Nanobody mutations against a Saccharospirillaceae acylphosphatase

The target was an acylphosphatase from Saccharospirillaceae, possibly a single domain of the full protein. The site spanned helix and strand surfaces, where acidic side chains lay among hydrophobic ones.

Target sequence: MLCMKAWVYGKVQGVGYRMYCRKRARELGVAGYAQNLPDGRVEVLMYGEEDALSAMIDSLHEGPRFSQVLGVDVERVSTGETPPQGFMTG

Starting nanobody (VHH) sequence: QVQLVESGGGLVQAGDSLTLSCAASGRTDTLLIMGWFRQHPGKEREFVASIKIYGGTTYYADSVKGRFTISRDDVKNMVYLQMNSLKPEDTAVYYCAASRSSIRVRDVNAYDYWGQGTQVTVSS

In silico complex, binder last:
Amino acid sequence: MLCMKAWVYGKVQGVGYRMYCRKRARELGVAGYAQNLPDGRVEVLMYGEEDALSAMIDSLHEGPRFSQVLGVDVERVSTGETPPQGFMTG
Amino acid sequence: QVQLVESGGGLVQAGDSLTLSCAASGRTDTLLIMGWFRQHPGKEREFVASIKIYGGTTYYADSVKGRFTISRDDVKNMVYLQMNSLKPEDTAVYYCAASRSSIRVRDVNAYDYWGQGTQVTVSS
């Protein structure tokens, strides 16, 4: 299991991006969250198997139909004591 | 920032094997793909091989399939290109490259970081 954060920028708020992330995460077995940031980015926490995270990251670069993803910055992070369960939107 | 340093180039004869190495340092946790491109004299850089950092999927140019193998050592932050059955047509400067994107794995314009290059010369 691997934990990663992503920051997605472009036209990604108010376009169904967080719900897109939740749907893809559930299909892939990825836990975490997608959260709008005040600066217009979406922060995505992803916890799962390496193959699932690879597919999830590909999905982040695509985004839903009405989005325009200009980029995705990623980094590896620690989960702390309790890994996330399920995938939430905020 | 990410720095890439290639090594292992040199002069070999047709039919020989050679292993190129690429050491990555800096913010390597931001990388999603690493790969190799090559540049023949007077030509644009062309795709050779790449590997996804997560999941390990590999991609090859048709001209090297079956002869070249890309692999990665996560612990050492190393990417390797094993080149077997080398031909004079493989003579080029080989560049290690890395991308923060997980798509367009063959597209030279999708790669954010580049090494200095290492010369491979294959003689008859």

All structures and binding effects described here were computed, not measured. In the starting model, the binder's CDR1 lay against target I57, V74, E75 and R76. CDR2 reached target L2, M4, E50, S54, D58 and R76, while CDR3 met target D58, H61 and D73. Each mutant was made from, and compared with, the best design up to that point, called the template.

1. R to N at position 100 replaced a CDR3 arginine that formed a salt bridge with target D73. Predicted affinity fell sharply, and the starting design remained the template. The mutant could not be placed reliably on the target, suggesting that a short, neutral amide could not replace the charge pair.

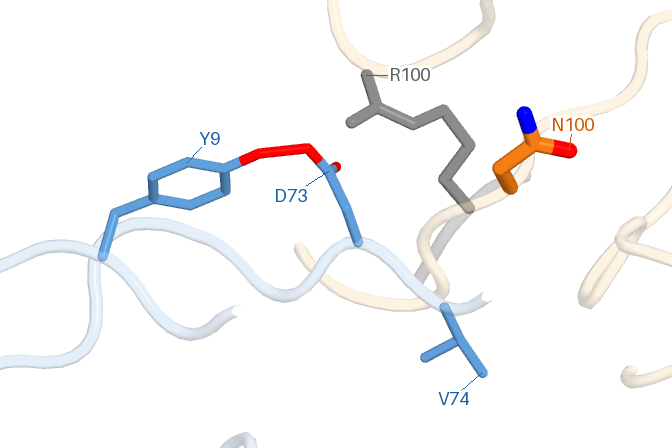
R to N at position 100 near target Y9, D73 and V74, with the old side chain gray, the new one orange and target residues blue. Dashes in these pictures mark polar contacts in a single prediction; the discussion ignores those that don't recur across predictions.

2. G to Y at position 55 added a ring in CDR2, where the glycine backbone hydrogen-bonded to target E50. The mutant underperformed badly in silico and was dropped. No dependable binding arrangement emerged; tyrosine may have been too bulky, or the loop may have needed glycine's flexibility.

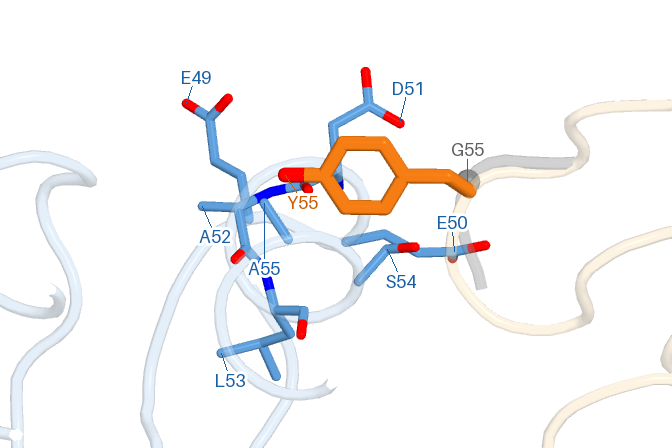
G to Y at position 55, overlaid on the template's pose beside target residues E49 through A55.

3. I to R at position 103 changed a CDR3 residue that rested against target H61. The modelled interaction got stronger, and this mutant became the template. Arginine kept that contact and added a hydrogen bond to the H61 backbone, probably helping because it combines a long aliphatic stem with a hydrogen-donating tip.

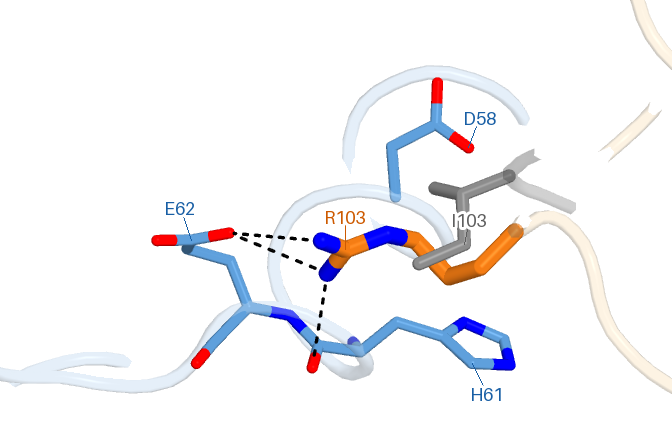
I to R at position 103, with target D58, H61 and E62.

4. S to R at position 102 replaced a CDR3 serine that hydrogen-bonded to target D58 and H61. Predicted affinity rose, and the mutation was carried forward. Arginine formed a salt bridge with target D58, hydrogen-bonded to S54 and lay along I57 and H61, while its backbone still bonded to H61. Its reach and charge likely suited this acidic helix.

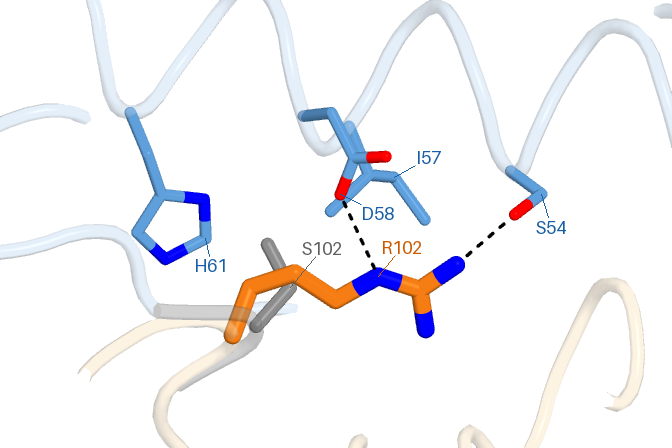
S to R at position 102, with target S54, I57, D58 and H61.

5. D to E at position 112 lengthened a CDR3 residue that had no lasting contact with the target. Predicted binding was weaker, so aspartate stayed. Glutamate did not engage the target either, but binder R102 lost its packing against target I57 and H61, hinting at an indirect effect on loop shape.

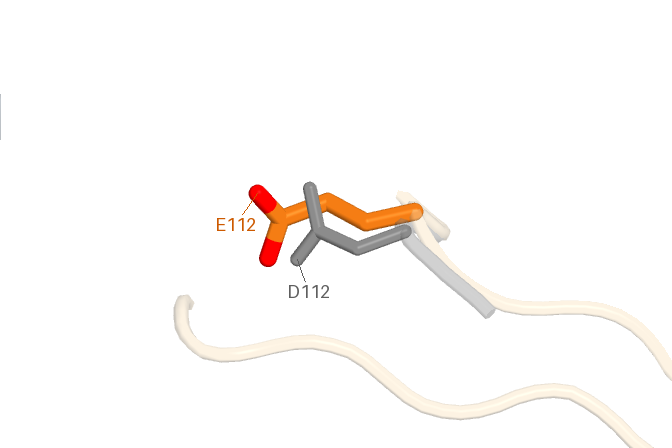
D to E at position 112, with no target residue near enough to show.

6. D to N at position 107 neutralized another CDR3 residue lacking a persistent target contact. The mutant outperformed the template in silico and replaced it. Asparagine found no partner, so the contacts did not explain the gain, although shedding negative charge may have helped against an acidic site.

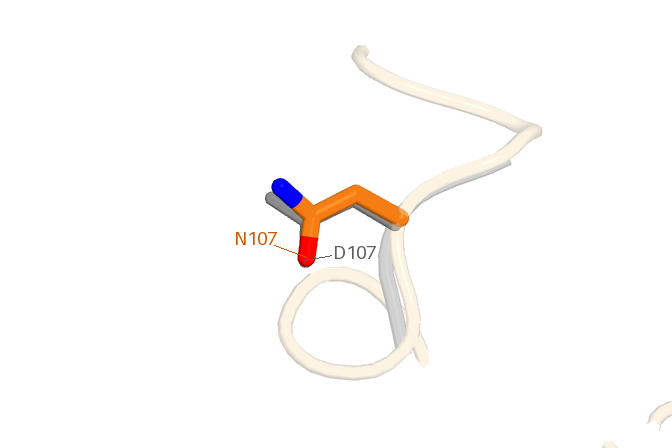
D to N at position 107, with no target residue in range.

7. K to R at position 52 exchanged the CDR2 lysine that paired with target D58. The mutant was expected to be a weaker binder and was set aside. Arginine made the same salt bridge, leaving the cause unclear; its broader tip may have fitted less comfortably.

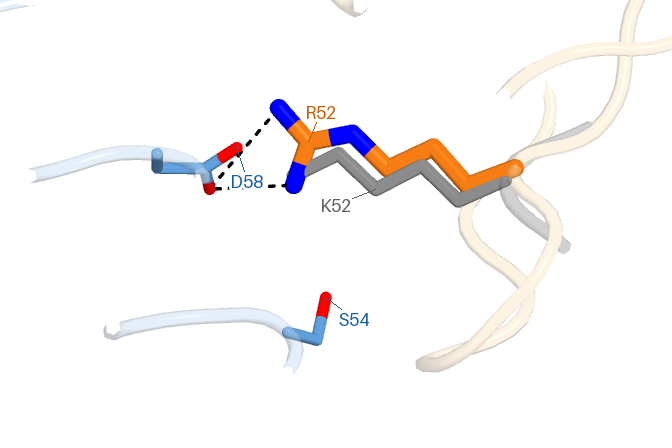
K to R at position 52, with target S54 and D58.

8. R to I at position 103 restored the original CDR3 residue, replacing an arginine that by now lay against target H61 and V69 and hydrogen-bonded to their backbones. The modelled interaction got much weaker, and arginine was retained. Isoleucine touched only H61, and binder R102 lost its packing and backbone bond to that histidine, though it gained contact with target S54. Binder R103 thus seemed to steady its neighbor as well.

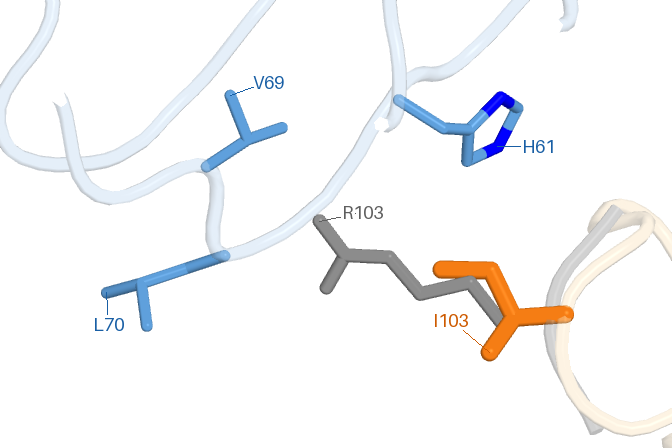
R to I at position 103, with target H61, V69 and L70.

9. R to N at position 103 put a small polar residue in place of the arginine spanning target H61 and V69. Predicted affinity fell, and the template stood. Asparagine only grazed H61, and the backbone of binder R102 lost its bond to that residue. The amide could donate hydrogen bonds but was probably too short to reach the target backbone.

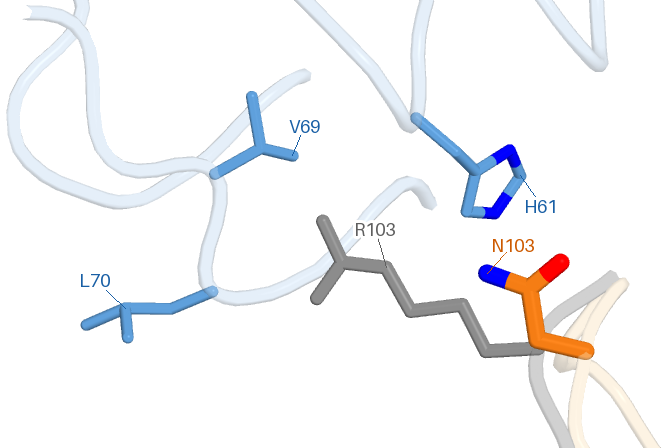
R to N at position 103, with target H61, V69 and L70.

10. R to E at position 100 reversed the charge of the CDR3 residue paired with target D73. Predicted binding was far weaker, and the mutation was discarded. The model gave no trustworthy placement. Repulsion from D73 was plausible, but since neutral asparagine also fared badly, losing arginine may have been enough.

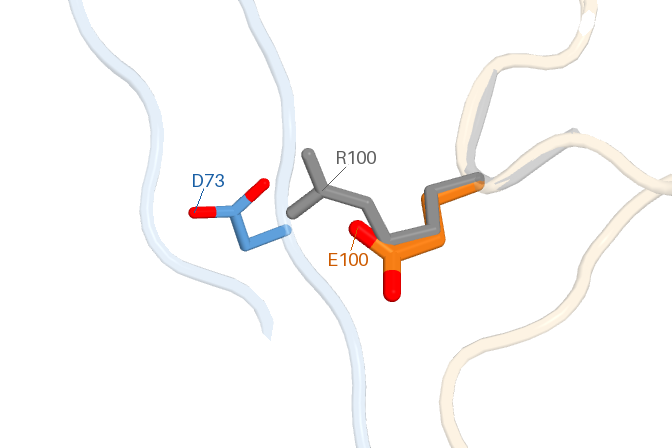
R to E at position 100, overlaid on the template's pose near target D73.

11. R to W at position 103 substituted an aromatic side chain for the arginine bonded to the backbones of target H61 and V69. The mutant underperformed by a wide margin in silico and was not kept. Tryptophan leaned on H61 without those bonds, and hydrogen bonds from binder R102 to target H61 and binder D29 to target R76 also disappeared. Bulk apparently could not replace arginine's long polar reach.

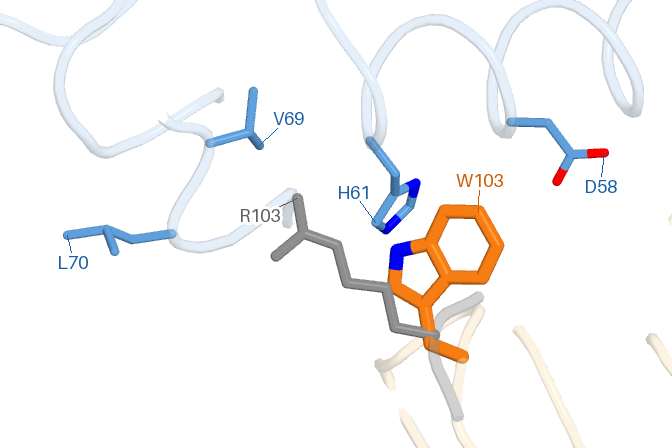
R to W at position 103, with target D58, H61, V69 and L70.

12. I to H at position 53 altered a CDR2 residue that just brushed target E50. Predicted affinity fell steeply, so isoleucine stayed. Histidine made no stable target contact, while binder R102 gained packing against target S54. These changes did not account for the loss; isoleucine perhaps supported the shape of CDR2.

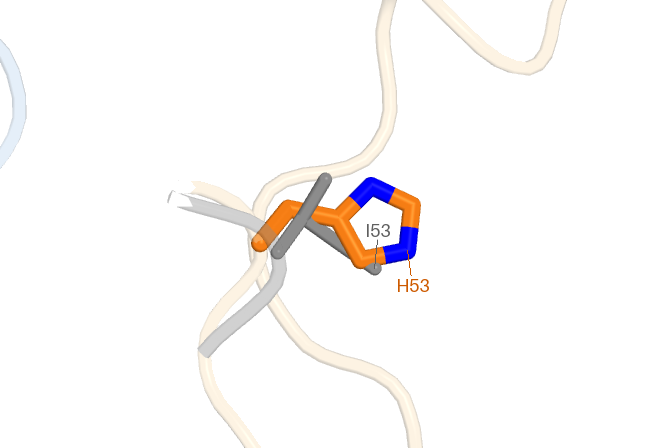
I to H at position 53, with no target residue close enough to appear.

13. R to Q at position 27 removed the charge from a CDR1 residue salt-bridged to target E75. The mutant was expected to be a much weaker binder and was dropped. Glutamine had no steady partner, and binder D29 lost its hydrogen bond to the backbone of target R76. The salt bridge probably held CDR1 against this strand.

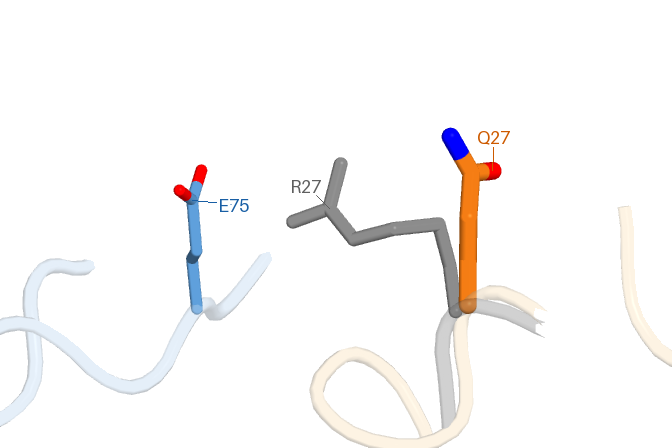
R to Q at position 27, with target E75.

14. R to Y at position 102 replaced the CDR3 arginine that engaged target S54, I57, D58 and H61. The modelled interaction got far weaker, leaving the template unchanged. Tyrosine touched the same residues but lacked the salt bridge to D58 and the bond to the S54 backbone; binder D29 also lost its bond to target R76. Covering this surface seemed to matter less than matching its charge.

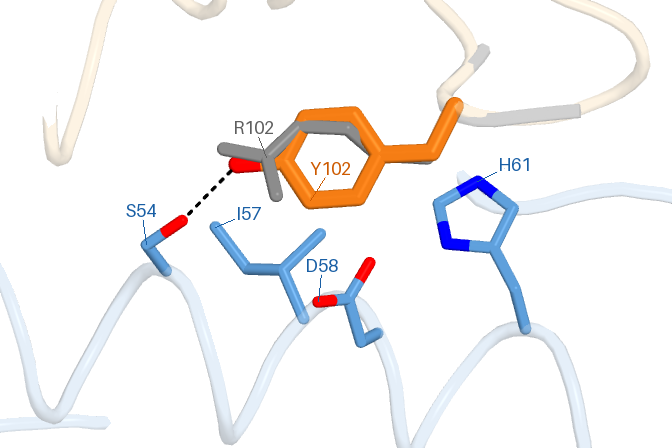
R to Y at position 102, with target S54, I57, D58 and H61.

15. D to E at position 29 extended a CDR1 aspartate that lay against target R76 and the similarly charged E75, and hydrogen-bonded to the R76 backbone. Predicted binding was much weaker, and aspartate was kept. Glutamate retained only the packing against R76, and binder R100 lost its salt bridge with target D73. The extra length may have shifted the binder along the strand.

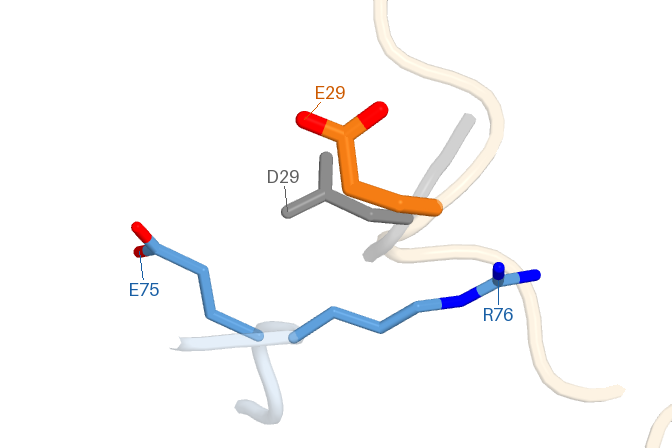
D to E at position 29, with target E75 and R76.

16. S to L at position 99 placed a hydrophobic side chain at a CDR3 position with no sustained target contact. Predicted binding was stronger, and the mutation joined the template. Leucine also stayed off the target, so the contacts offered no explanation. It might have stabilized the loop beside binder R100.

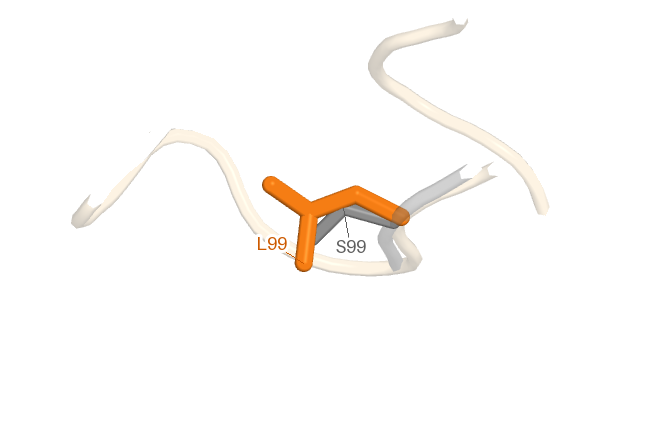
S to L at position 99, with no target residue near enough to draw.

17. S to K at position 101 added a positive charge in CDR3, where serine lightly touched target H61. The mutant underperformed heavily in silico and was not adopted. Its position on the target was uncertain. Lysine may have crowded the interface or been repelled by the binder's flanking arginines.

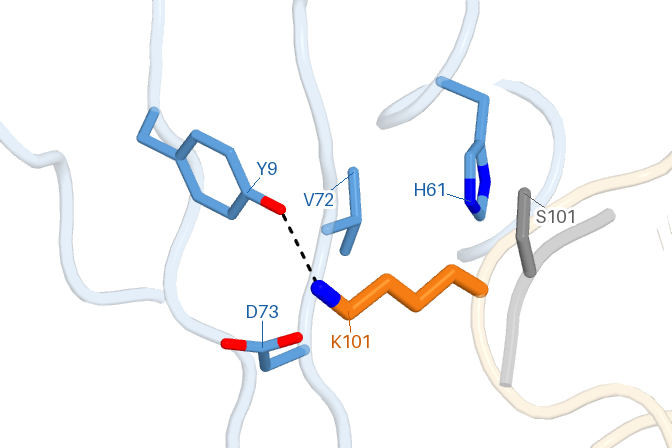
S to K at position 101, with target Y9, H61, V72 and D73.

The best design was mutant 16, which combined S to L at position 99, S to R at position 102, I to R at position 103 and D to N at position 107. It far outperformed the starting nanobody in silico, and its interface was predicted with confidence.

Final sequence: QVQLVESGGGLVQAGDSLTLSCAASGRTDTLLIMGWFRQHPGKEREFVASIKIYGGTTYYADSVKGRFTISRDDVKNMVYLQMNSLKPEDTAVYYCAALRSRRRVRNVNAYDYWGQGTQVTVSS

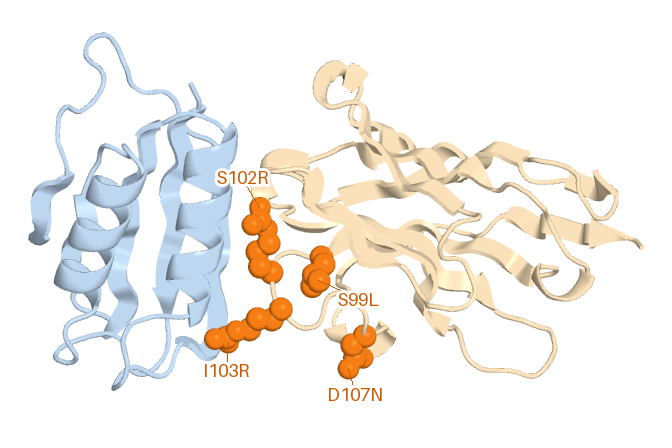
The whole final complex, with the target pale blue, the binder pale orange and side chains that differ from the start as orange spheres.

Against this target, the predictions favored positive side chains placed to meet particular acids: binder R27 with target E75, binder R100 with target D73, and binder K52 and R102 with target D58. At binder position 103 they favored arginine, which reached the backbones of target H61 and V69, over isoleucine, asparagine or tryptophan. Binder L32 covered target I57 and V74, and binder Y54 covered target L2 and M4, although neither was varied. Away from direct contact, the binder did better with leucine at 99, asparagine at 107 and the original aspartate at 112.

The predictions argued against removing the interface arginines, enlarging binder G55 or S101, or putting histidine in place of binder I53. Even the charge-preserving mutations at binder positions 29 and 52 lowered predicted affinity, suggesting that side-chain length and shape mattered alongside charge.